The target is an aminoglycoside phosphotransferase domain-containing protein from Dysgonomonas.

Target sequence: MRTETVKDIIELFDSADIMMAYHDMLCGDLIAEGCSRVVYECDYDKSCVVKIHKNVDRLPSDNILEWELWEMVKGMNNDVPKWFAPCVRISENGRILIQKKTTPLTDKQWNNLKEIPTYLSDVKKTNFGMYKGHICMHDYAFTLYRLGISNKMRKISKENRIRS

Starting minibinder sequence: SSRRRERPRRRRRWYREFRRIRPLLVRLLNSPDITPEERRIAEELMEIIDRMLRILRALLAAA

Modelled complex:
């Protein structure tokens, strides 16, 4: 008589490779590939994107930093949360991040963005997008907000506009 | 392309796999000799598998 045990079931789950299952389920068409991450459409929820770290042997620091920043600001009753695309869910190991999808900025929208909060860093057109009628940053792993909150605004430099 | 056709195929494969595993978890949870630690682990796995099945059912229905 064969009896299934917790050990036998865990081995079945391990062989199924749960992270591969999440990848196969959630990822639709490729949107972008960066140095550390690949970004896909989220086939389960078209209002989201899926960000996956490329190197399984490295800490998924970009996903974790974006998740932690969003968790810190999301409940504020001011304009700070509006500058960030909301994070929805992160996997336990951080490798998969689900974030609200933004629409790429048109050149007109980018050129009309004159000022940003001083705590935003890595300022280039492709790191911003349109979300619910306002411009926000969707790639914000390295934002300066973690170093301190400021209500101060700054102009976008000519160098950043040329590079965009 | 072949990559687009592969997504539904892989999702159907995962759906069948998780459908196969779920009854094993149910039998384990109903075992009279299950330990408290085994129950905790089995309940966590059941929650994961039920989430994955809900997602897969939605995706396959939309395909």
């Amino acid at each position: 008589m064969r009896t299934e045990t917790v050990k036998d079931i865990i081995e079945l789950f391990d062989s199924a490779d749960i992270m591969m299952a999440y990848h196969d389920m959630l990822c639709g068409d490729l949107i972008a590939e960066g140095c550390s991450r690949v970004v896909y459409e989220c086939d389960y929820d078209k209002s989201c994107v899926v960000k996956i770290h490329k190197n399984v042997d490295r800490l998924p620091s970009d996903n974790i930093l974006e998740w932690e920043l969003w968790e810190m600001v999301k409940g504020m009753n001011n304009d700070v949360p509006k500058w960030f695309a909301p994070c929805v869910r992160i996997s336990e190991n951080g490798r998969i991040l689900i974030q609200k999808k933004t629409t790429p900025l048109t050149d007109k929208q980018w050129n009309n963005l004159k000022e940003i909060p001083t705590y935003l860093s890595d300022v280039k057109k492709t790191n911003f997008g349109m979300y619910k009628g306002h411009i926000c940053m969707h790639d914000y792993a390295f934002t300066l907000y973690r170093l301190g909150i400021s209500n101060k605004m700054r102009k976008i430099s000519k160098e950043n506009r040329i590079r965009s | 392309s072949s990559r687009r056709r592969e997504r539904p195929r892989r999702r159907r494969r995962w759906y069948r796999e998780f459908r196969r595993i779920r009854p094993l978890l149910v039998r384990l949870l109903n075992s009279p000799d299950i330990t408290p630690e085994e129950r905790r682990i089995a309940e966590e796995l059941m929650e994961i598998i039920d989430r994955m099945l809900r997602i897969l059912r939605a995706l396959l229905a939309a395909a």

All structures and effects on binding are a prediction model's presumably reasonable estimates, not measurements.

## Variant 1

Our model suggests that Leu24Ser+Leu25Tyr+Leu59Arg severely hinders recognition of the target. Originally, binder Leu24 touches target Glu4, Leu25 touches target Ile9, and Leu59 lies against target Met25, Asp43 and Tyr44. The variant cannot be placed reliably, perhaps because polar replacements disrupt packing on both binder helices. The starting design remains the running best.

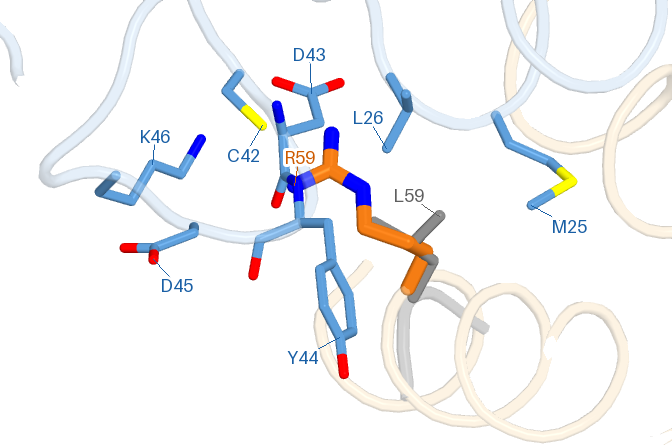
Leu59Arg overlaid on the starting pose, with the old side chain gray, the new one orange and target residues, including Met25, Asp43 and Tyr44, blue. These views use one predicted model apiece and draw its polar contacts as dashes; the text follows the consensus of the predictions, so the two can differ.

## Variant 2

Carrying Arg11Lys+Ile49Val, the binder is predicted to interact far more weakly than the running best. Arg11, on the binder's first helix, forms a salt bridge with target Asp43 and hydrogen bonds to the target backbone at Asp24, Met25 and Cys27. Lysine keeps the charge but probably cannot reproduce this network. Valine also shortens a side chain touching target Phe13, and no dependable complex emerges.

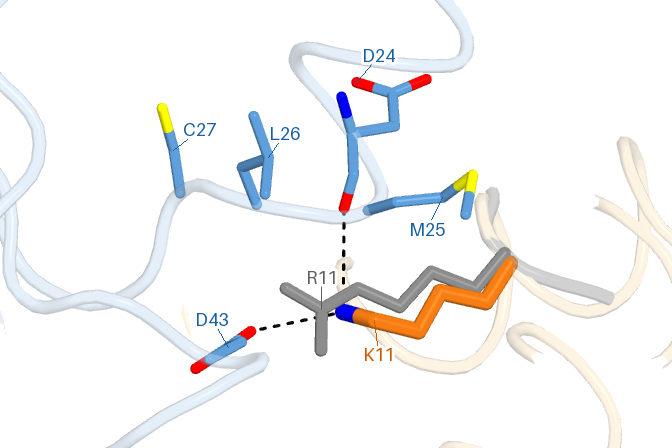
Arg11Lys with target Asp24, Met25, Cys27 and Asp43.

## Variant 3

The Arg51Glu+Met52Trp variant's affinity is estimated to be lower than that of the running best. On the binder's second helix, Glu51 should relieve repulsion from target Arg89, but tryptophan may be too bulky where methionine fits against target Ile18, Tyr22 and Met25. The variant's placement is too uncertain to confirm either idea.

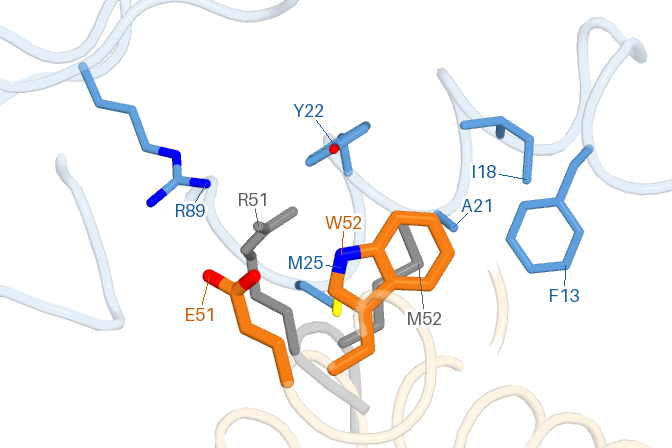
Arg51Glu+Met52Trp with target Ile18, Tyr22, Met25 and Arg89.

## Variant 4

After Leu24Trp+Ile48Leu+Ile55Leu, the binder is expected to bind much more loosely. Binder Ile55 rests on target Met25 and Tyr44, whereas Ile48 only grazes target Phe13 and Tyr22. Altered branching at these sites, or a large ring beside target Glu4, could spoil the fit, but the model offers no reliable arrangement to distinguish these causes.

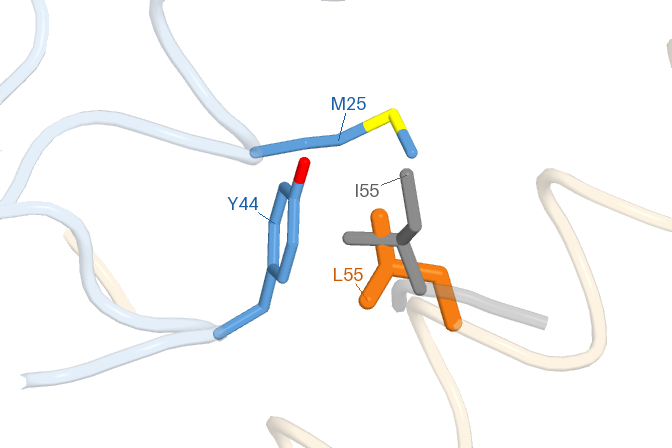
Ile55Leu with target Met25 and Tyr44.

## Variant 5

Our model suggests that Arg11Tyr+Glu38Tyr+Leu56Met greatly impairs recognition. Tyrosine cannot replace the salt bridge from binder Arg11 to target Asp43, a plausible reason why no clear binding mode remains. The other mutations alter residues touching target Val6 and Met25, respectively, and may contribute.

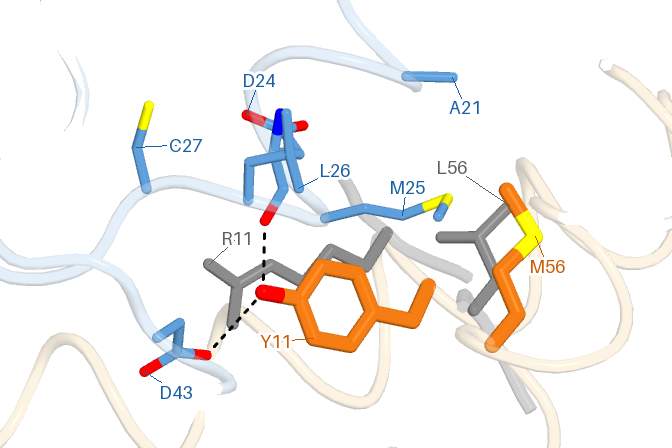
Arg11Tyr+Leu56Met with target Asp24, Met25 and Asp43.

## Variant 6

With Leu24Arg+Leu45Phe, the modelled interaction is stronger than that of the running best. Binder Arg24 adds a salt bridge to the existing contact with target Glu4 and reaches target Leu12. Binder Phe45 covers target Ile9, Ile10 and Phe13, where leucine meets only Phe13. Charge pairing and broader hydrophobic packing may both help. Nearby, binder Arg27 also pairs with target Glu4, while binder Ile41 loses target Ile10. Both mutations are carried forward.

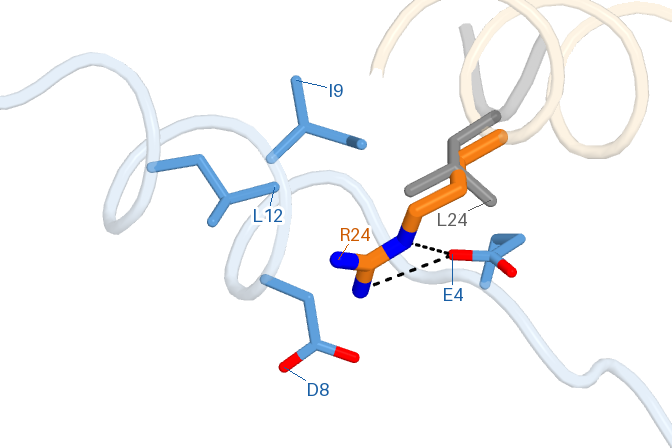
Leu24Arg with target Glu4, Asp8, Ile9 and Leu12.

## Variant 7

The affinity of the Ile21Thr+Arg24Glu+Ile55Val variant is estimated to be far below that of the running best. Binder Glu24 would face target Glu4 with a like charge in place of a salt bridge. Threonine offers less hydrophobic surface to target Leu12 and Phe13, as does valine to target Met25 and Tyr44. Any of these could explain why the binder is no longer placed convincingly.

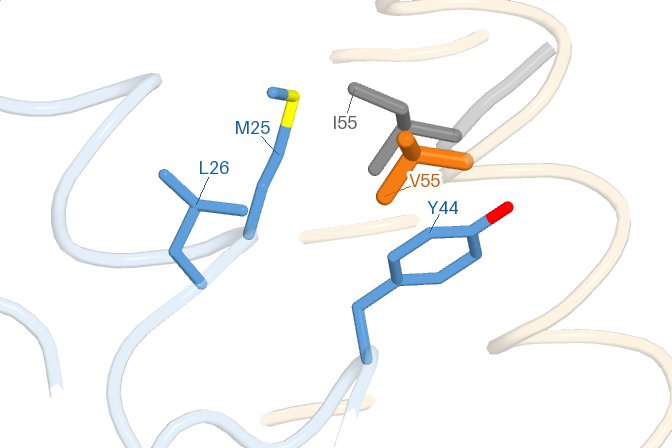
Ile55Val with target Met25, Leu26 and Tyr44.

## Variant 8

After Arg11Gln+Arg27Lys, binding is predicted to be much looser. Lysine could in principle still pair with target Glu4, but neutral glutamine cannot form a salt bridge with target Asp43. As with the earlier replacements of binder Arg11, the complex is poorly defined, which implicates that arginine although it is never mutated alone.

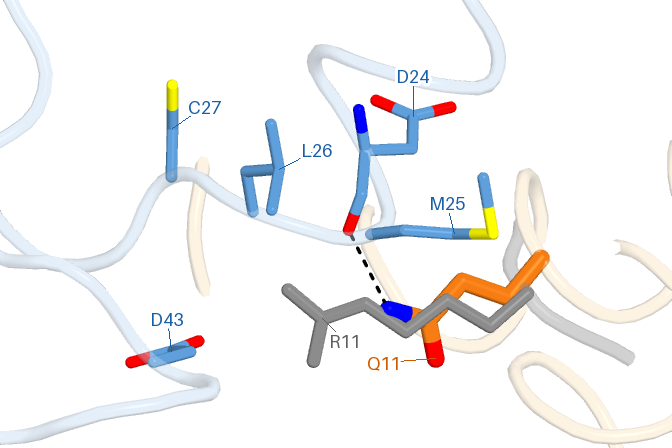
Arg11Gln with target Asp24, Met25, Cys27 and Asp43.

## Variant 9

Our model suggests that Leu59Val enhances recognition. In the running best, this leucine near the binder's C-terminus touches target Met25 and Asp43. Valine instead meets target Asp43 and Tyr44, and binder Ala58 regains contact with that tyrosine. The shorter side chain may let the helix end settle against the target loop. The mutation is kept.

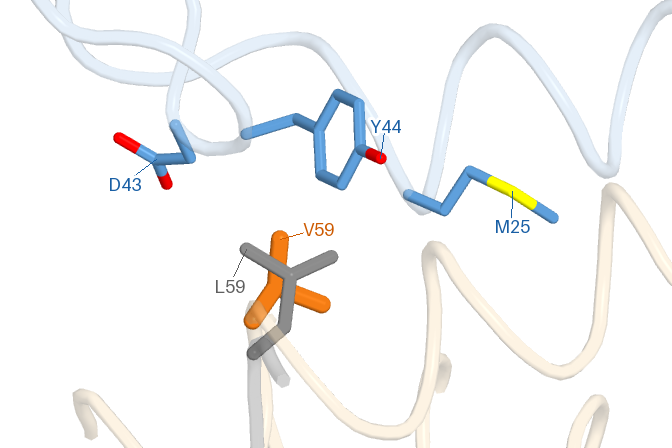
Leu59Val with target Met25, Asp43 and Tyr44.

## Variant 10

Carrying Phe18Tyr+Ala58Arg, the binder has a far weaker computed interaction than the running best. Binder Phe18 lies against target Ile18 and Ala21, and tyrosine retains only Ala21, possibly because its hydroxyl suits this nonpolar patch poorly. Binder Arg58 gains a hydrogen bond to the backbone of target Tyr44, which does not rescue the pair.

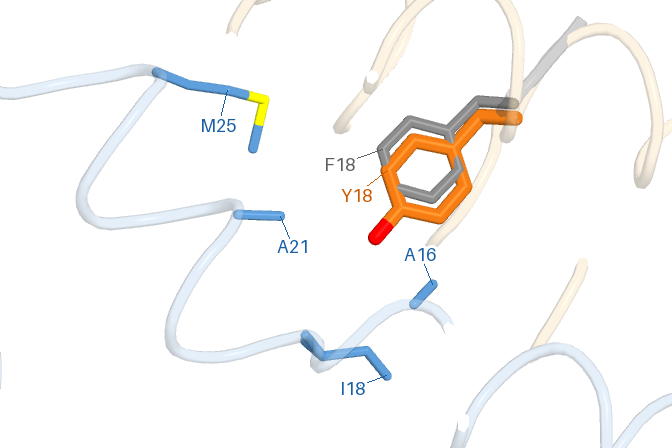
Phe18Tyr with target Ile18, Ala21 and Met25.

## Variant 11

The Met52Leu variant's affinity is estimated to be close to that of the running best. Leucine keeps methionine's contacts with target Tyr22 and Met25 but gives up target Ile18 and Ala21. The remaining hydrophobic packing apparently suffices in this background. The mutation is not adopted.

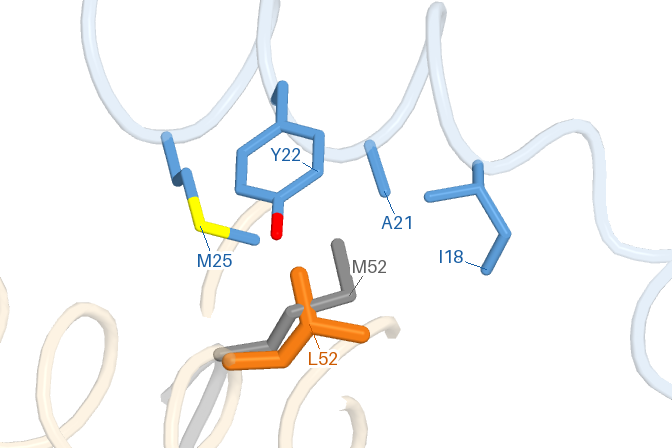
Met52Leu with target Ile18, Ala21, Tyr22 and Met25.

## Variant 12

After Arg27Asn+Ile41Glu+Ala58Arg, the binder is expected to bind more tightly. Binder Arg58 again lies against target Tyr44 and hydrogen bonds to its backbone, which alanine's side chain cannot do. Binder Asn27 gives up the salt bridge to target Glu4, and Glu41 only brushes target Val6, where isoleucine makes steady contact. Elsewhere, binder Trp14 and Glu17 gain contact with target Phe13. The new hydrogen bond may help, but no mutation's effect is isolated. All three enter the running best.

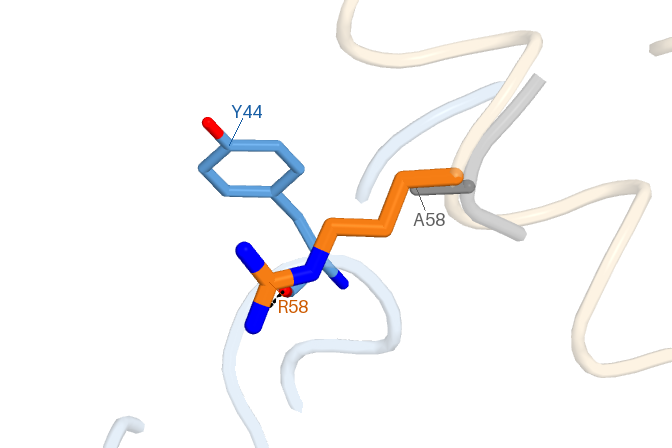
Ala58Arg with target Tyr44.

## Variant 13

Our model suggests that Glu17Phe+Leu28Ala+Ile49Leu hinders recognition. Binder Leu28 nestles among target Arg2, Thr5, Val6 and Ile9, a patch that alanine scarcely reaches, so lost packing is a plausible cause. Binder Phe17 meets target Leu12 and Ala16 instead of Phe13, while binder position 49 has no persistent contact before or after.

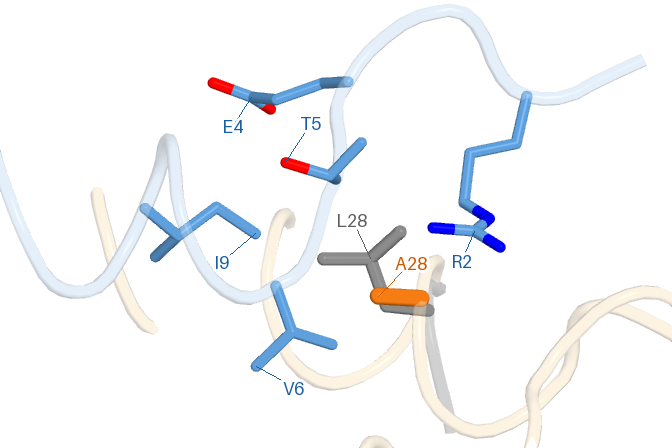
Leu28Ala with target Arg2, Thr5, Val6 and Ile9.

## Variant 14

With Leu56Glu, the predicted interaction is much weaker than that of the running best. Binder Leu56 helps cover target Met25, and this mutation alone leaves the model without a trustworthy complex. The likely reason is the cost of burying a carboxylate against a hydrophobic side chain.

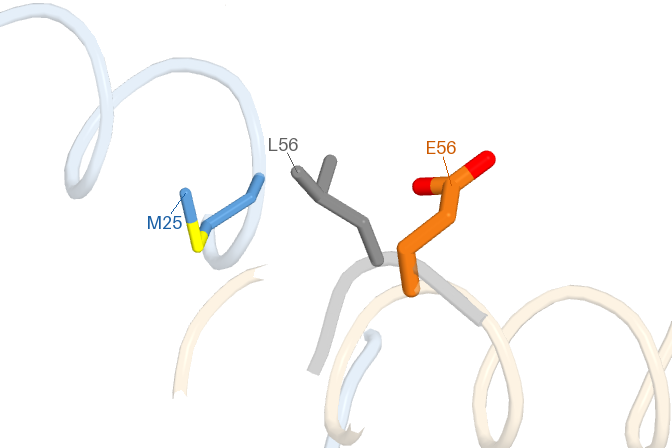
Leu56Glu overlaid on the running best's pose, beside target Met25.

## Variant 15

The Phe18Tyr+Ile21Leu variant's estimated affinity is far lower than that of the running best. Binder Tyr18 keeps the contacts with target Phe13 and Ala21, and Leu21 adds target Ile9, so local contacts explain little. However, binder Trp14 and Glu17 both lose target Phe13. This second large predicted drop with Phe18Tyr suggests, without proving, that the hydroxyl is unwelcome.

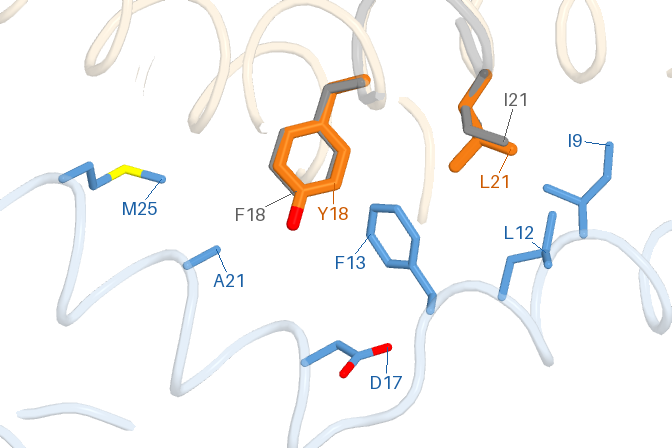
Phe18Tyr+Ile21Leu with target Ile9, Phe13 and Ala21.

## Variant 16

After Ile49Leu+Met52Leu, the binder is predicted to bind far more loosely. Binder Leu52 loses target Ala21 but keeps Ile18, Tyr22 and Met25, and binder position 49 still lacks a lasting contact. These modest changes do not explain so large a drop. Because Met52Leu alone is about neutral in variant 11, the cause may be Ile49Leu, the combination or the changed background.

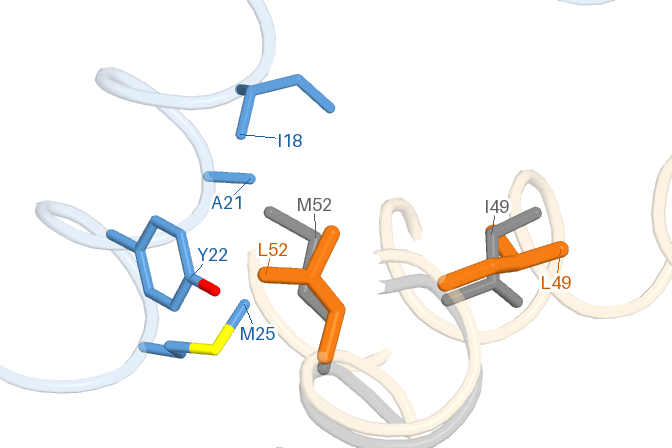
Ile49Leu+Met52Leu with target Ile18, Ala21, Tyr22 and Met25.

## Variant 17

Our model suggests that Glu17Phe+Leu28Ala+Met52Phe weakens recognition. Binder Phe52 adds target Phe13 to methionine's contacts, and binder position 17 stays against that same residue. Binder Ala28, however, retains only target Val6, and binder Glu38 loses its salt bridge with target Arg2. As in variant 13, a poorer hold on the target's N-terminal segment may be responsible.

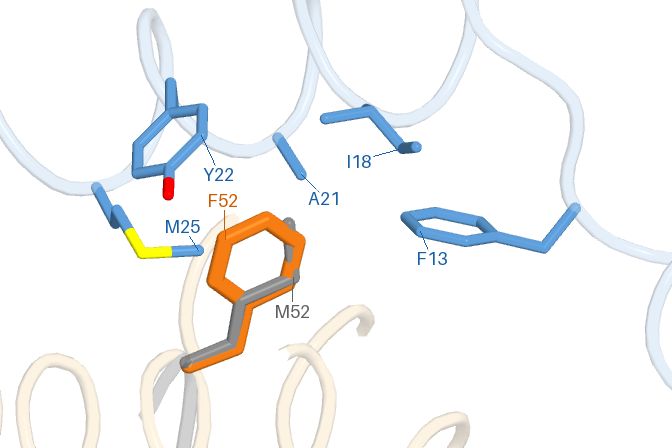
Met52Phe with target Phe13, Ile18, Ala21, Tyr22 and Met25.

## Final design

The best design overall is variant 12, which carries Leu24Arg+Arg27Asn+Ile41Glu+Leu45Phe+Ala58Arg+Leu59Val and is predicted to bind far better than the starting design.

Final sequence: SSRRRERPRRRRRWYREFRRIRPRLVNLLNSPDITPEERREAEEFMEIIDRMLRILRRVLAAA

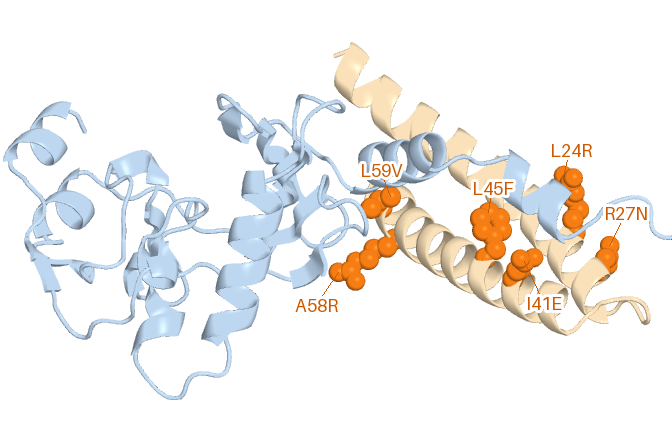
The final complex, with the target pale blue, the binder pale orange and side chains that differ from the start as orange spheres.

The predictions favor a binder that meets the target's acidic residues with arginines. On the first helix, binder Arg7 pairs with target Asp29 and Asp43, Arg10 with target Asp24, and Arg24 with target Glu4. Binder Arg11 engages both target Asp43 and the nearby backbone, while Trp14 combines broad packing with a hydrogen bond to target Asp24.

They also favor nonpolar side chains over the target's hydrophobic helices. Binder Phe18, Ile21 and Phe45 surround target Phe13, binder Leu25 and Leu28 cover target Ile9, and binder Met52, Ile55 and Leu56 enclose target Met25. Beside target Tyr44, the preferred binder residues are a compact valine at 59 and, less certainly, an arginine at 58 that reaches the backbone.

The clearest thing to avoid is a negative charge at binder position 56. Replacing Arg11, adding a hydroxyl to Phe18, trimming Leu28 and reshaping Ile55 in the binder also accompany weaker predicted binding, though only in combination with other mutations. Even conservative substitutions cannot be assumed harmless, and an added contact does not by itself make a better design.